Nanobody variants against a bacterial molecular ruler co-factor

The site posed a problem of mixed chemistry: a binder had to accommodate many long, positively charged arginine and lysine side chains alongside methionines and glycine-rich loops. The target was the bacterial protein annotated as molecular ruler co-factor for RNA new fold, possibly a single domain of it. All structures and outcomes here were computed, with each verdict resting on a modelled interface and none on an experiment.

Target sequence: MVRKRVPLRMCAGCGEMKPKKELVRVVKAPDQKDEDGRVVRPGEISLDPTGRKPGRGAYVCRDINCLRAARKARRLERAFSCQIPAEVYDRLEEEIGK

Starting nanobody: QVQLVESGGGLVQAGGSLRLSCAASGFAFSDAYAYWYRQAPGKEREWVAAINLKTGLTRYADSVKGRFTISRDNAKNTVYLQMNSLKPEDTAVYYCNVVLMEGDDDDSEYWGQGTQVTVSA

Predicted complex (target, then binder):
Amino acid sequence: MVRKRVPLRMCAGCGEMKPKKELVRVVKAPDQKDEDGRVVRPGEISLDPTGRKPGRGAYVCRDINCLRAARKARRLERAFSCQIPAEVYDRLEEEIGK
Amino acid sequence: QVQLVESGGGLVQAGGSLRLSCAASGFAFSDAYAYWYRQAPGKEREWVAAINLKTGLTRYADSVKGRFTISRDNAKNTVYLQMNSLKPEDTAVYYCNVVLMEGDDDDSEYWGQGTQVTVSA
């Protein structure tokens, strides 16, 4: 076998294939459910820089403009099958901008 | 668990067509990204095509754009790569690669065993 290649992932914002190291995972944590299986508290959405947070993930470029494009196109909502409040997006944008 | 089985490879003359299939099981099919990669002898494995199985969004490497089409059939849990206008340069082992949306990154990526495509002049 020749040299290992860096894994590529599709960016949820721009749709381009990028090396995984150029992306950050956005994760929706598992929902909290009661004993009847009803959702008591929806899982939190946050950045996952190490890739080890449990939940559903989507990758975006480490670029604020890419996250804003995903926001405008509602691509994270499609990935997570839920609505995402503006304040969650604002926190994600602030964290990427750091 | 997750299993990926590629098929559809073979020997074909330049200008011909082949359709590769990647039959998938063991995961929620629409909650994943699927990719085709290829590796020619003595060369690095290179990305060919990608599809978001949930949304249907596709992307292609420049070398195959306009000739190859990635698609899915969610009812059959299968990803396809339609390869048209084949060239000798397309000769490679083609691999199906699936990345699940659930779980962490290292535990959520799977590869098939590959299927040989040979394009003769």
């Amino acid at each position: 076998m020749v040299r290992k290649r860096v894994p590529l992932r599709m960016c949820a914002g721009c749709g381009e294939m990028k090396p995984k190291k150029e992306l950050v995972r956005v994760v929706k944590a598992p929902d909290q459910k009661d004993e009847d299986g009803r959702v008591v508290r929806p899982g939190e959405i946050s950045l996952d820089p190490t890739g080890r947070k449990p939940g559903r993930g989507a990758y975006v470029c480490r670029d604020i403009n890419c996250l804003r494009a995903a926001r405008k196109a509602r691509r994270l909502e499609r990935a997570f099958s839920c609505q995402i409040p503006a304040e969650v997006y604002d926190r994600l944008e602030e964290e990427i901008g750091k | 668990q997750v299993q990926l089985v590629e098929s559809g490879g073979g020997l074909v003359q330049a200008g011909g067509s082949l359709r590769l299939s990647c039959a998938a099981s063991g995961f929620a099919f629409s909650d994943a990204y699927a990719y085709w990669y290829r590796q020619a002898p003595g060369k690095e494995r290179e990305w060919v095509a990608a599809i978001n199985l949930k949304t249907g969004l596709t992307r292609y490497a420049d070398s195959v754009k306009g000739r190859f089409t990635i698609s899915r059939d969610n009812a059959k849990n299968t990803v396809y790569l339609q390869m048209n206008s084949l060239k000798p340069e397309d000769t490679a082992v083609y691999y199906c690669n699936v990345v699940l949306m659930e779980g962490d990154d290292d535990d959520s990526e799977y590869w098939g065993q590959g299927t040989q495509v040979t394009v003769s002049a």

Residues were numbered sequentially along each chain, without an antibody numbering scheme. Every swap was in the binder, and each mutant was built on and compared with the reference, the best design up to that point.

1. L53->I changed a CDR2 leucine that had no steady contact with the target. Predicted binding was improved, and the mutant became the reference. The isoleucine made no steady contact either, and binder R45 lost a backbone hydrogen bond to target R5, so the contacts did not explain the gain.

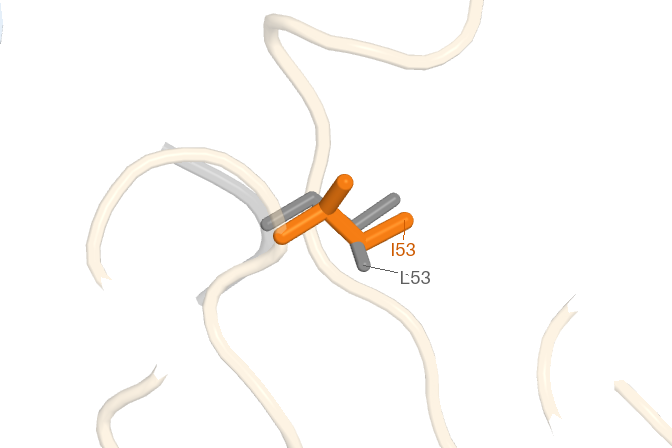
L53->I, with no target residue near enough to draw; close-ups show old side chains in gray, new ones in orange and target residues in blue. Dashes in these pictures mark polar contacts in a single prediction; the text follows the consensus of the predictions, so the two can differ.

2. N52->Y replaced another CDR2 residue without a lasting contact. The swap was predicted to be harmless but no help, and was not kept. The tyrosine only grazed target A79. Binder Y37 gained a hydrogen bond to the target L8 backbone while binder R59 lost one to the C14 backbone, changes that may have offset each other.

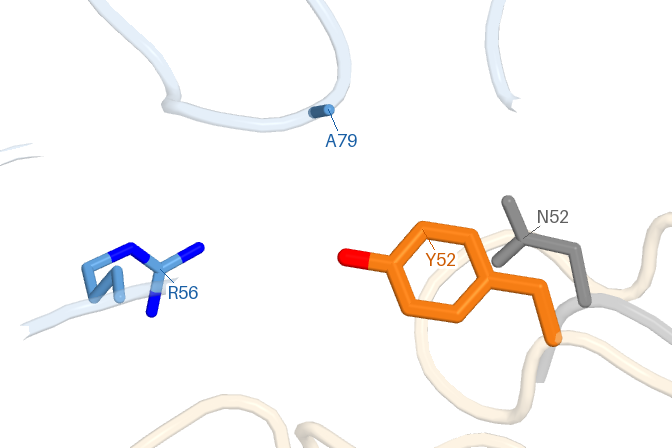
N52->Y, with target R56 and A79.

3. L57->F enlarged a CDR2 side chain that lightly brushed target M10 and R75. Predicted binding was essentially unchanged, so the reference stood. The ring lay against target M10 and G15, suggesting room for an aromatic group, though with no clear benefit.

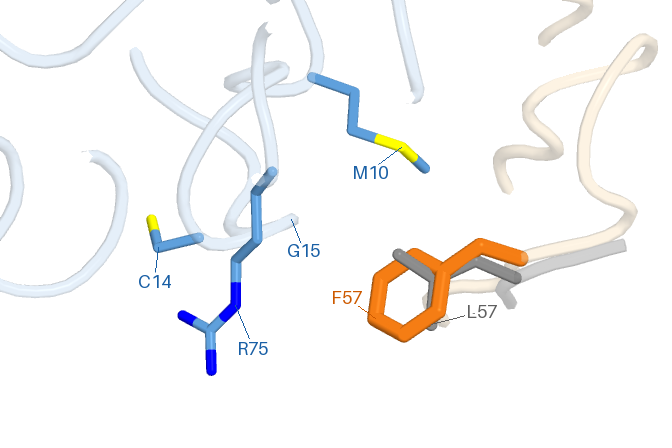
L57->F, with target M10, C14, G15 and R75.

4. M101->A + G103->D altered CDR3. M101 had rested against target G57 and A79 and made a backbone-to-backbone hydrogen bond with G57, while the G103 backbone bonded to target R25 and the G55 backbone. Predicted binding was sharply reduced, and the pair was dropped. The model could not place the binder reliably. Disruption of the backbone pairing was plausible, but this mutant could not separate the swaps.

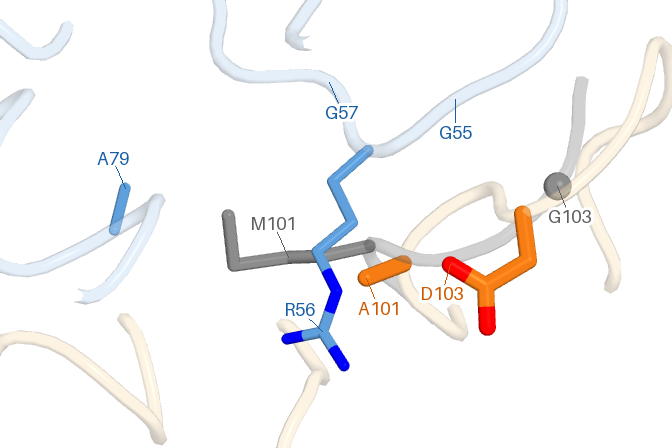
M101->A + G103->D, with target G55, R56, G57 and A79.

5. T55->V + D104->T changed a CDR2 threonine with no steady contact and a CDR3 aspartate lying against target R52. The pair was predicted to be helpful and was carried forward. V55 now leaned on target R78, and T104 touched P54 as well as R52. Arginine stems and proline rings offer nonpolar surface, which these less polar replacements may have suited, although neither swap was tested alone.

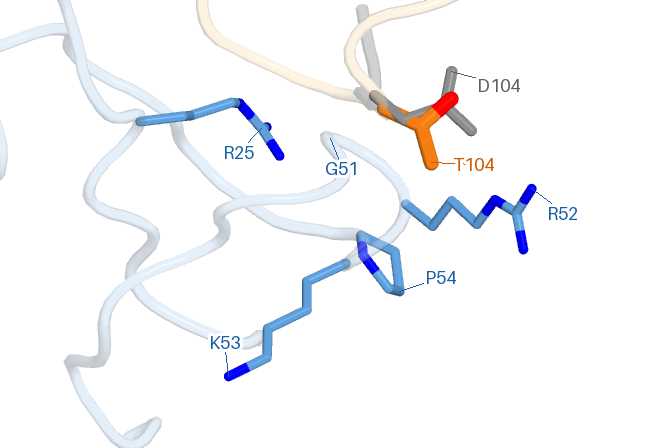
D104->T, with target R25, G51, R52, K53 and P54.

6. G103->D, by itself, replaced the glycine whose backbone bonded to target R25 and G55. Predicted binding was greatly reduced, and the swap was rejected. No dependable pose emerged, so this swap could have accounted for mutant 4. Glycine probably allowed a close approach or a backbone shape that aspartate could not.

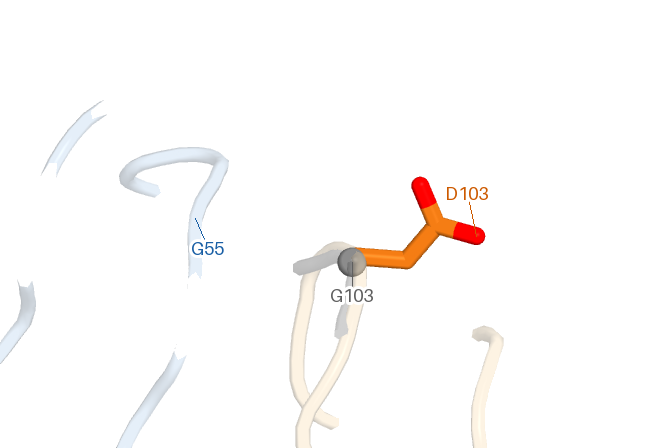
G103->D, with target G55.

7. R59->Y + E102->W + D105->F + E109->W exchanged charged residues for aromatics. R59 had touched target M10 and bonded to the C14 and G15 backbones, and E102 had skimmed G55 and R56. D105 had formed a salt bridge with target K20 and hydrogen bonds with G51 and Y59, and E109 a salt bridge with R9. The set was predicted to be very harmful and was discarded. The complex had no reliable arrangement. Lost charge pairing or added bulk could have been responsible, and no single swap could be blamed.

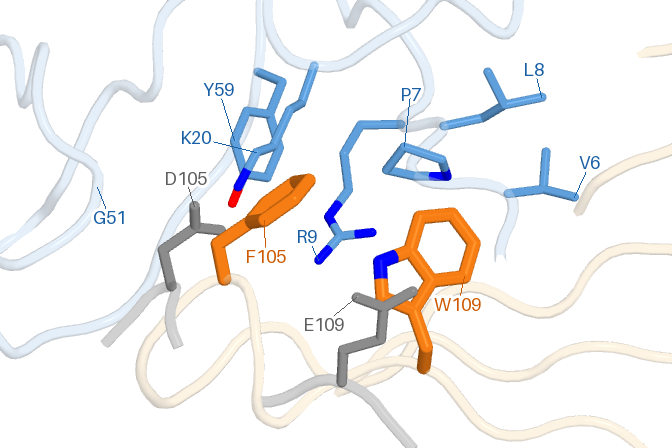
D105->F and E109->W, with target residues including R9, K20, G51 and Y59.

8. Y35->F + T104->D removed a CDR1 hydroxyl and restored the original aspartate. Y35 had lain against target R9 and M17 and bonded to the M10 backbone, while T104 touched R52 and P54. Predicted binding was strongly reduced, and the reference stayed. F35 kept only M17, and D104 only R52. New salt bridges, from binder E102 to target R56 and binder D106 to target R52, did not compensate. A bulky ring without its hydrogen bond may have been costly, but the swaps were not separated.

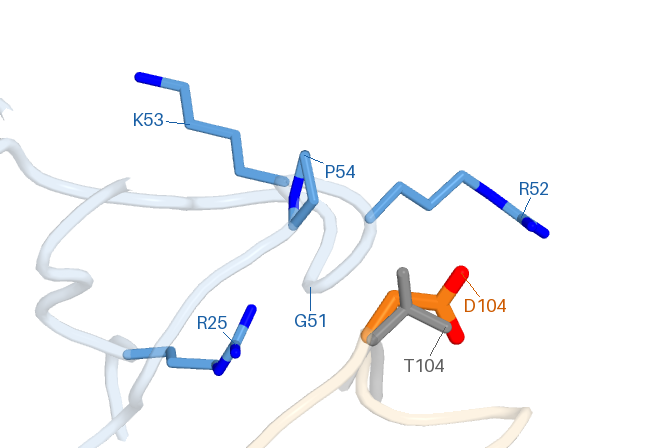
T104->D, with target R25, G51, R52, K53 and P54.

9. L57->E + G103->L replaced the leucine touching target M10 and the glycine bonded to target R25 and G55. The combination was predicted to be severely harmful and was not retained. The binder's placement became uncertain. Crowding at 103 would fit mutant 6, though a charge beside the methionine might also have hurt.

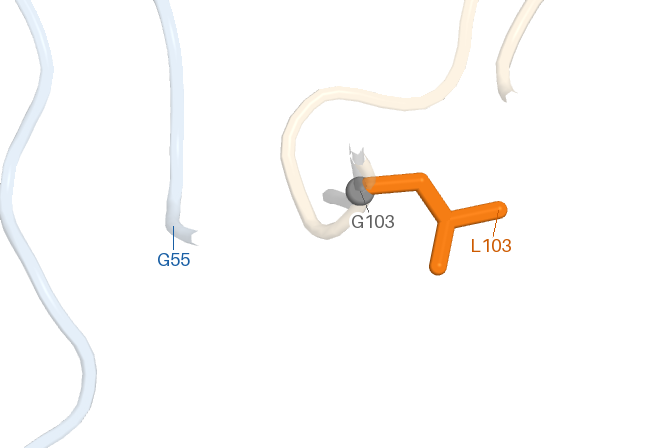
G103->L, with target G55.

10. M101->A + G103->D was tried again on the updated reference, where M101 contacted target G57 and A79 and G103 held R25 and G55. Predicted binding was again much reduced, and the pair was set aside. No trustworthy pose was found. Since G103->D alone did the same, this said little about the alanine.

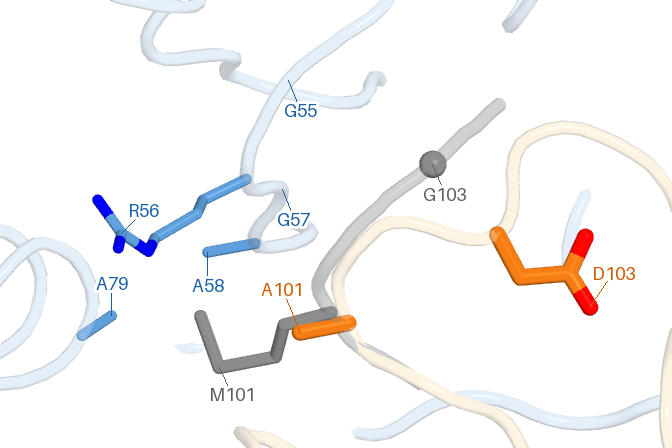
M101->A + G103->D, with target G55, R56, G57, A58 and A79.

11. Y35->R + G103->A changed the tyrosine contacting target R9, M10 and M17 and the glycine bonded to target R25 and G55. Together they were predicted to be highly harmful, leaving the reference in place. The model gave no settled complex. Even a methyl group may have been too much at 103, or the long, positive arginine may have fitted poorly near target R9.

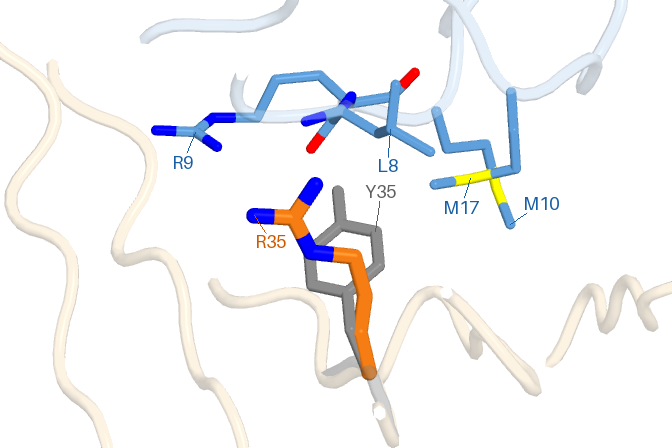
Y35->R laid onto the earlier design's pose, with target L8, R9, M10 and M17.

12. Y35->G removed that tyrosine's side chain, which touched target R9 and M17 and bonded to the M10 backbone. Predicted binding was improved, and the swap was kept. G35 had no steady contact, but salt bridges formed from binder E102 to target R56 and from binder D105 to target R9. The ring may have been crowding the interface, a cost that its hydrogen bond only partly repaid. That would also fit mutant 8.

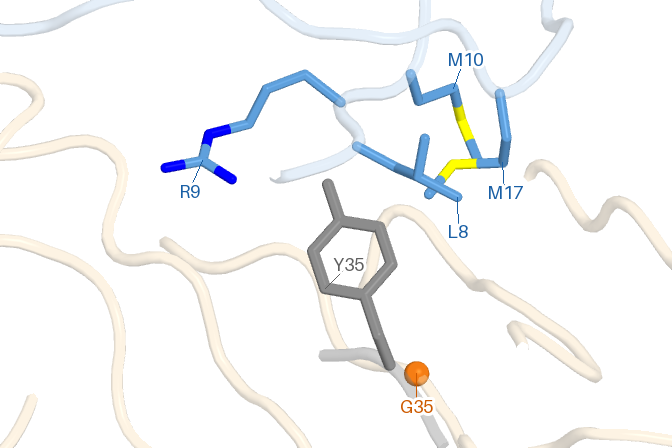
Y35->G, with target L8, R9, M10 and M17.

13. N52->Y + L57->F + M101->A + D105->Y spanned CDR2 and CDR3. N52 had grazed target M10, L57 had rested on it, and M101 had bonded to the G57 backbone. D105 had salt-bridged target R9 and K20 and bonded to G51 and Y59. The set was predicted to be helpful and became the reference. Y52 met target M10, while F57 spread over M10, the A12–G15 loop and R75. A101 preserved the G57 bond. Y105 lay against target R9, K20, G51 and Y59, its backbone bonding to R9 and G51. Binder Y33 took up the M10 backbone bond once made by Y35, and binder V55 bonded to target R75, although the E102 salt bridge and the T104 contact with P54 were lost. Broader aromatic packing probably outweighed the lost charge pairs. No swap could be credited alone, and the first two had been neutral singly on an earlier reference.

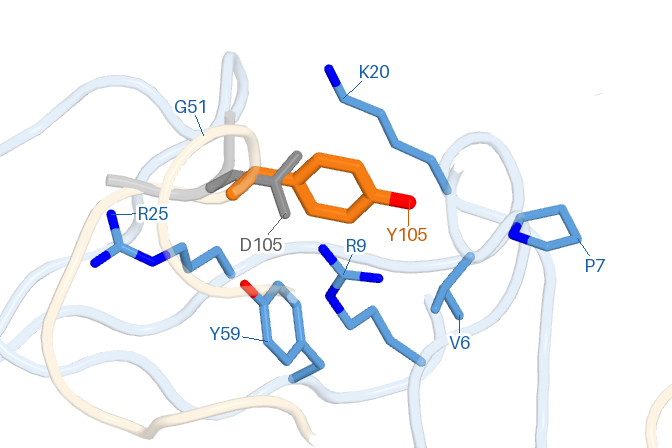
D105->Y, with target residues including R9, K20, G51 and Y59.

14. G103->D was applied to this reference, where the glycine still bonded to target R25 and G55. Predicted binding was heavily reduced, and glycine stayed. D103 lost those bonds and merely brushed G55, while binder K54, V55 and F57 lost contacts with target R78, R75 and G13, respectively. The misfit apparently spread to CDR2.

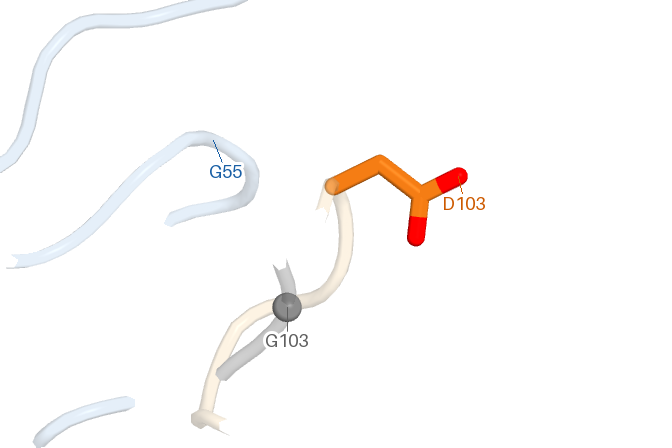
G103->D, with target G55.

15. G103->D + T104->D placed adjacent acids where glycine had held target R25 and G55 and threonine had touched R52. This was predicted to be very harmful and was rejected. The binder shifted, leaving D103 faintly touching target R9 and D104 without a steady partner, and CDR2 lost contacts with target R75, R78 and S81. Extra negative charge seemingly could not replace the backbone fit, even on this basic surface.

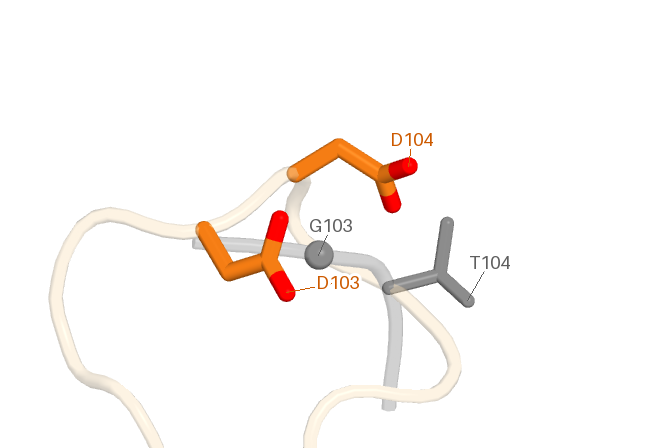
G103->D + T104->D, with the old binder laid onto the new pose and no target residue near enough to draw.

16. G35->F put a ring at a position that had no steady target contact. Predicted binding was drastically reduced, and the swap was not adopted. The binder could no longer be placed with confidence. The likely cause was bulk without a compensating hydrogen bond, perhaps aggravated now that binder Y33 lay against target R9 and M10.

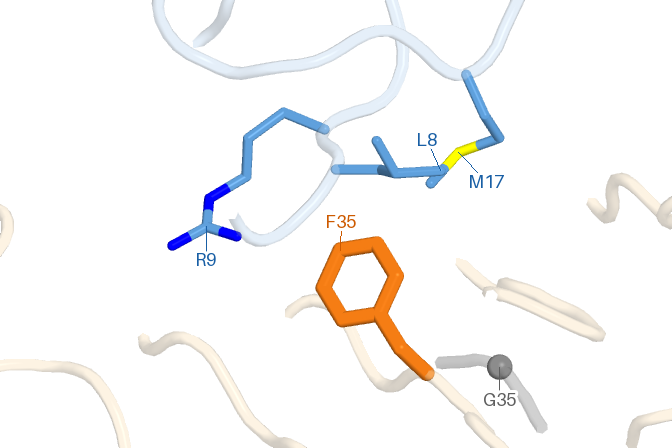
G35->F, with target L8, R9 and M17.

Mutant 13 was the best overall, carrying Y35->G + N52->Y + L53->I + T55->V + L57->F + M101->A + D104->T + D105->Y. Its predicted binding was far better than that of the start, although the modelled interface was only moderately confident.

Final nanobody: QVQLVESGGGLVQAGGSLRLSCAASGFAFSDAYAGWYRQAPGKEREWVAAIYIKVGFTRYADSVKGRFTISRDNAKNTVYLQMNSLKPEDTAVYYCNVVLAEGTYDDSEYWGQGTQVTVSA

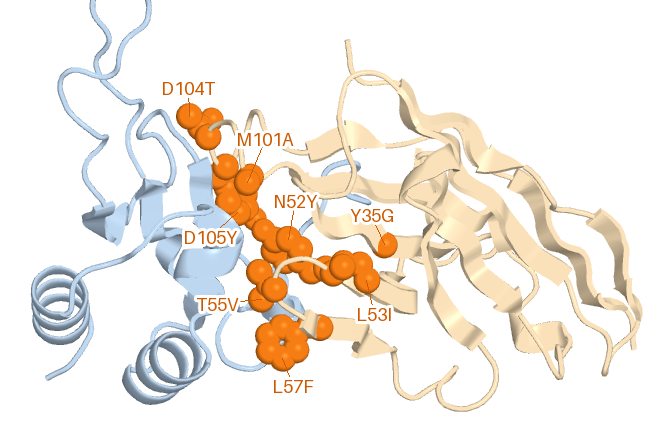
The whole final complex, with the target in pale blue, the binder in pale orange and side chains that differ from the start as orange spheres.

The predictions favored a CDR3 whose backbone paired with target G51, G55 and G57, with glycine at binder 103 and alanine sufficient at 101. Glycine was also preferred at binder 35, and isoleucine at 53 for unexplained reasons. Aromatics at binder 33, 47, 52 and 57 covered the region around target M10 and M17, while Y105 lay along target R9 and K20. Small uncharged residues at 55 and 104 met target arginines, though these and the new aromatics helped only as parts of combinations. Salt bridges remained from binder D31, R59 and E109 to target R56, E16 and R9, respectively. The predictions argued against aspartate, and probably any side chain, at 103, against phenylalanine at 35, against replacing many charged contacts with aromatics at once, and against adding acids simply because the target was basic.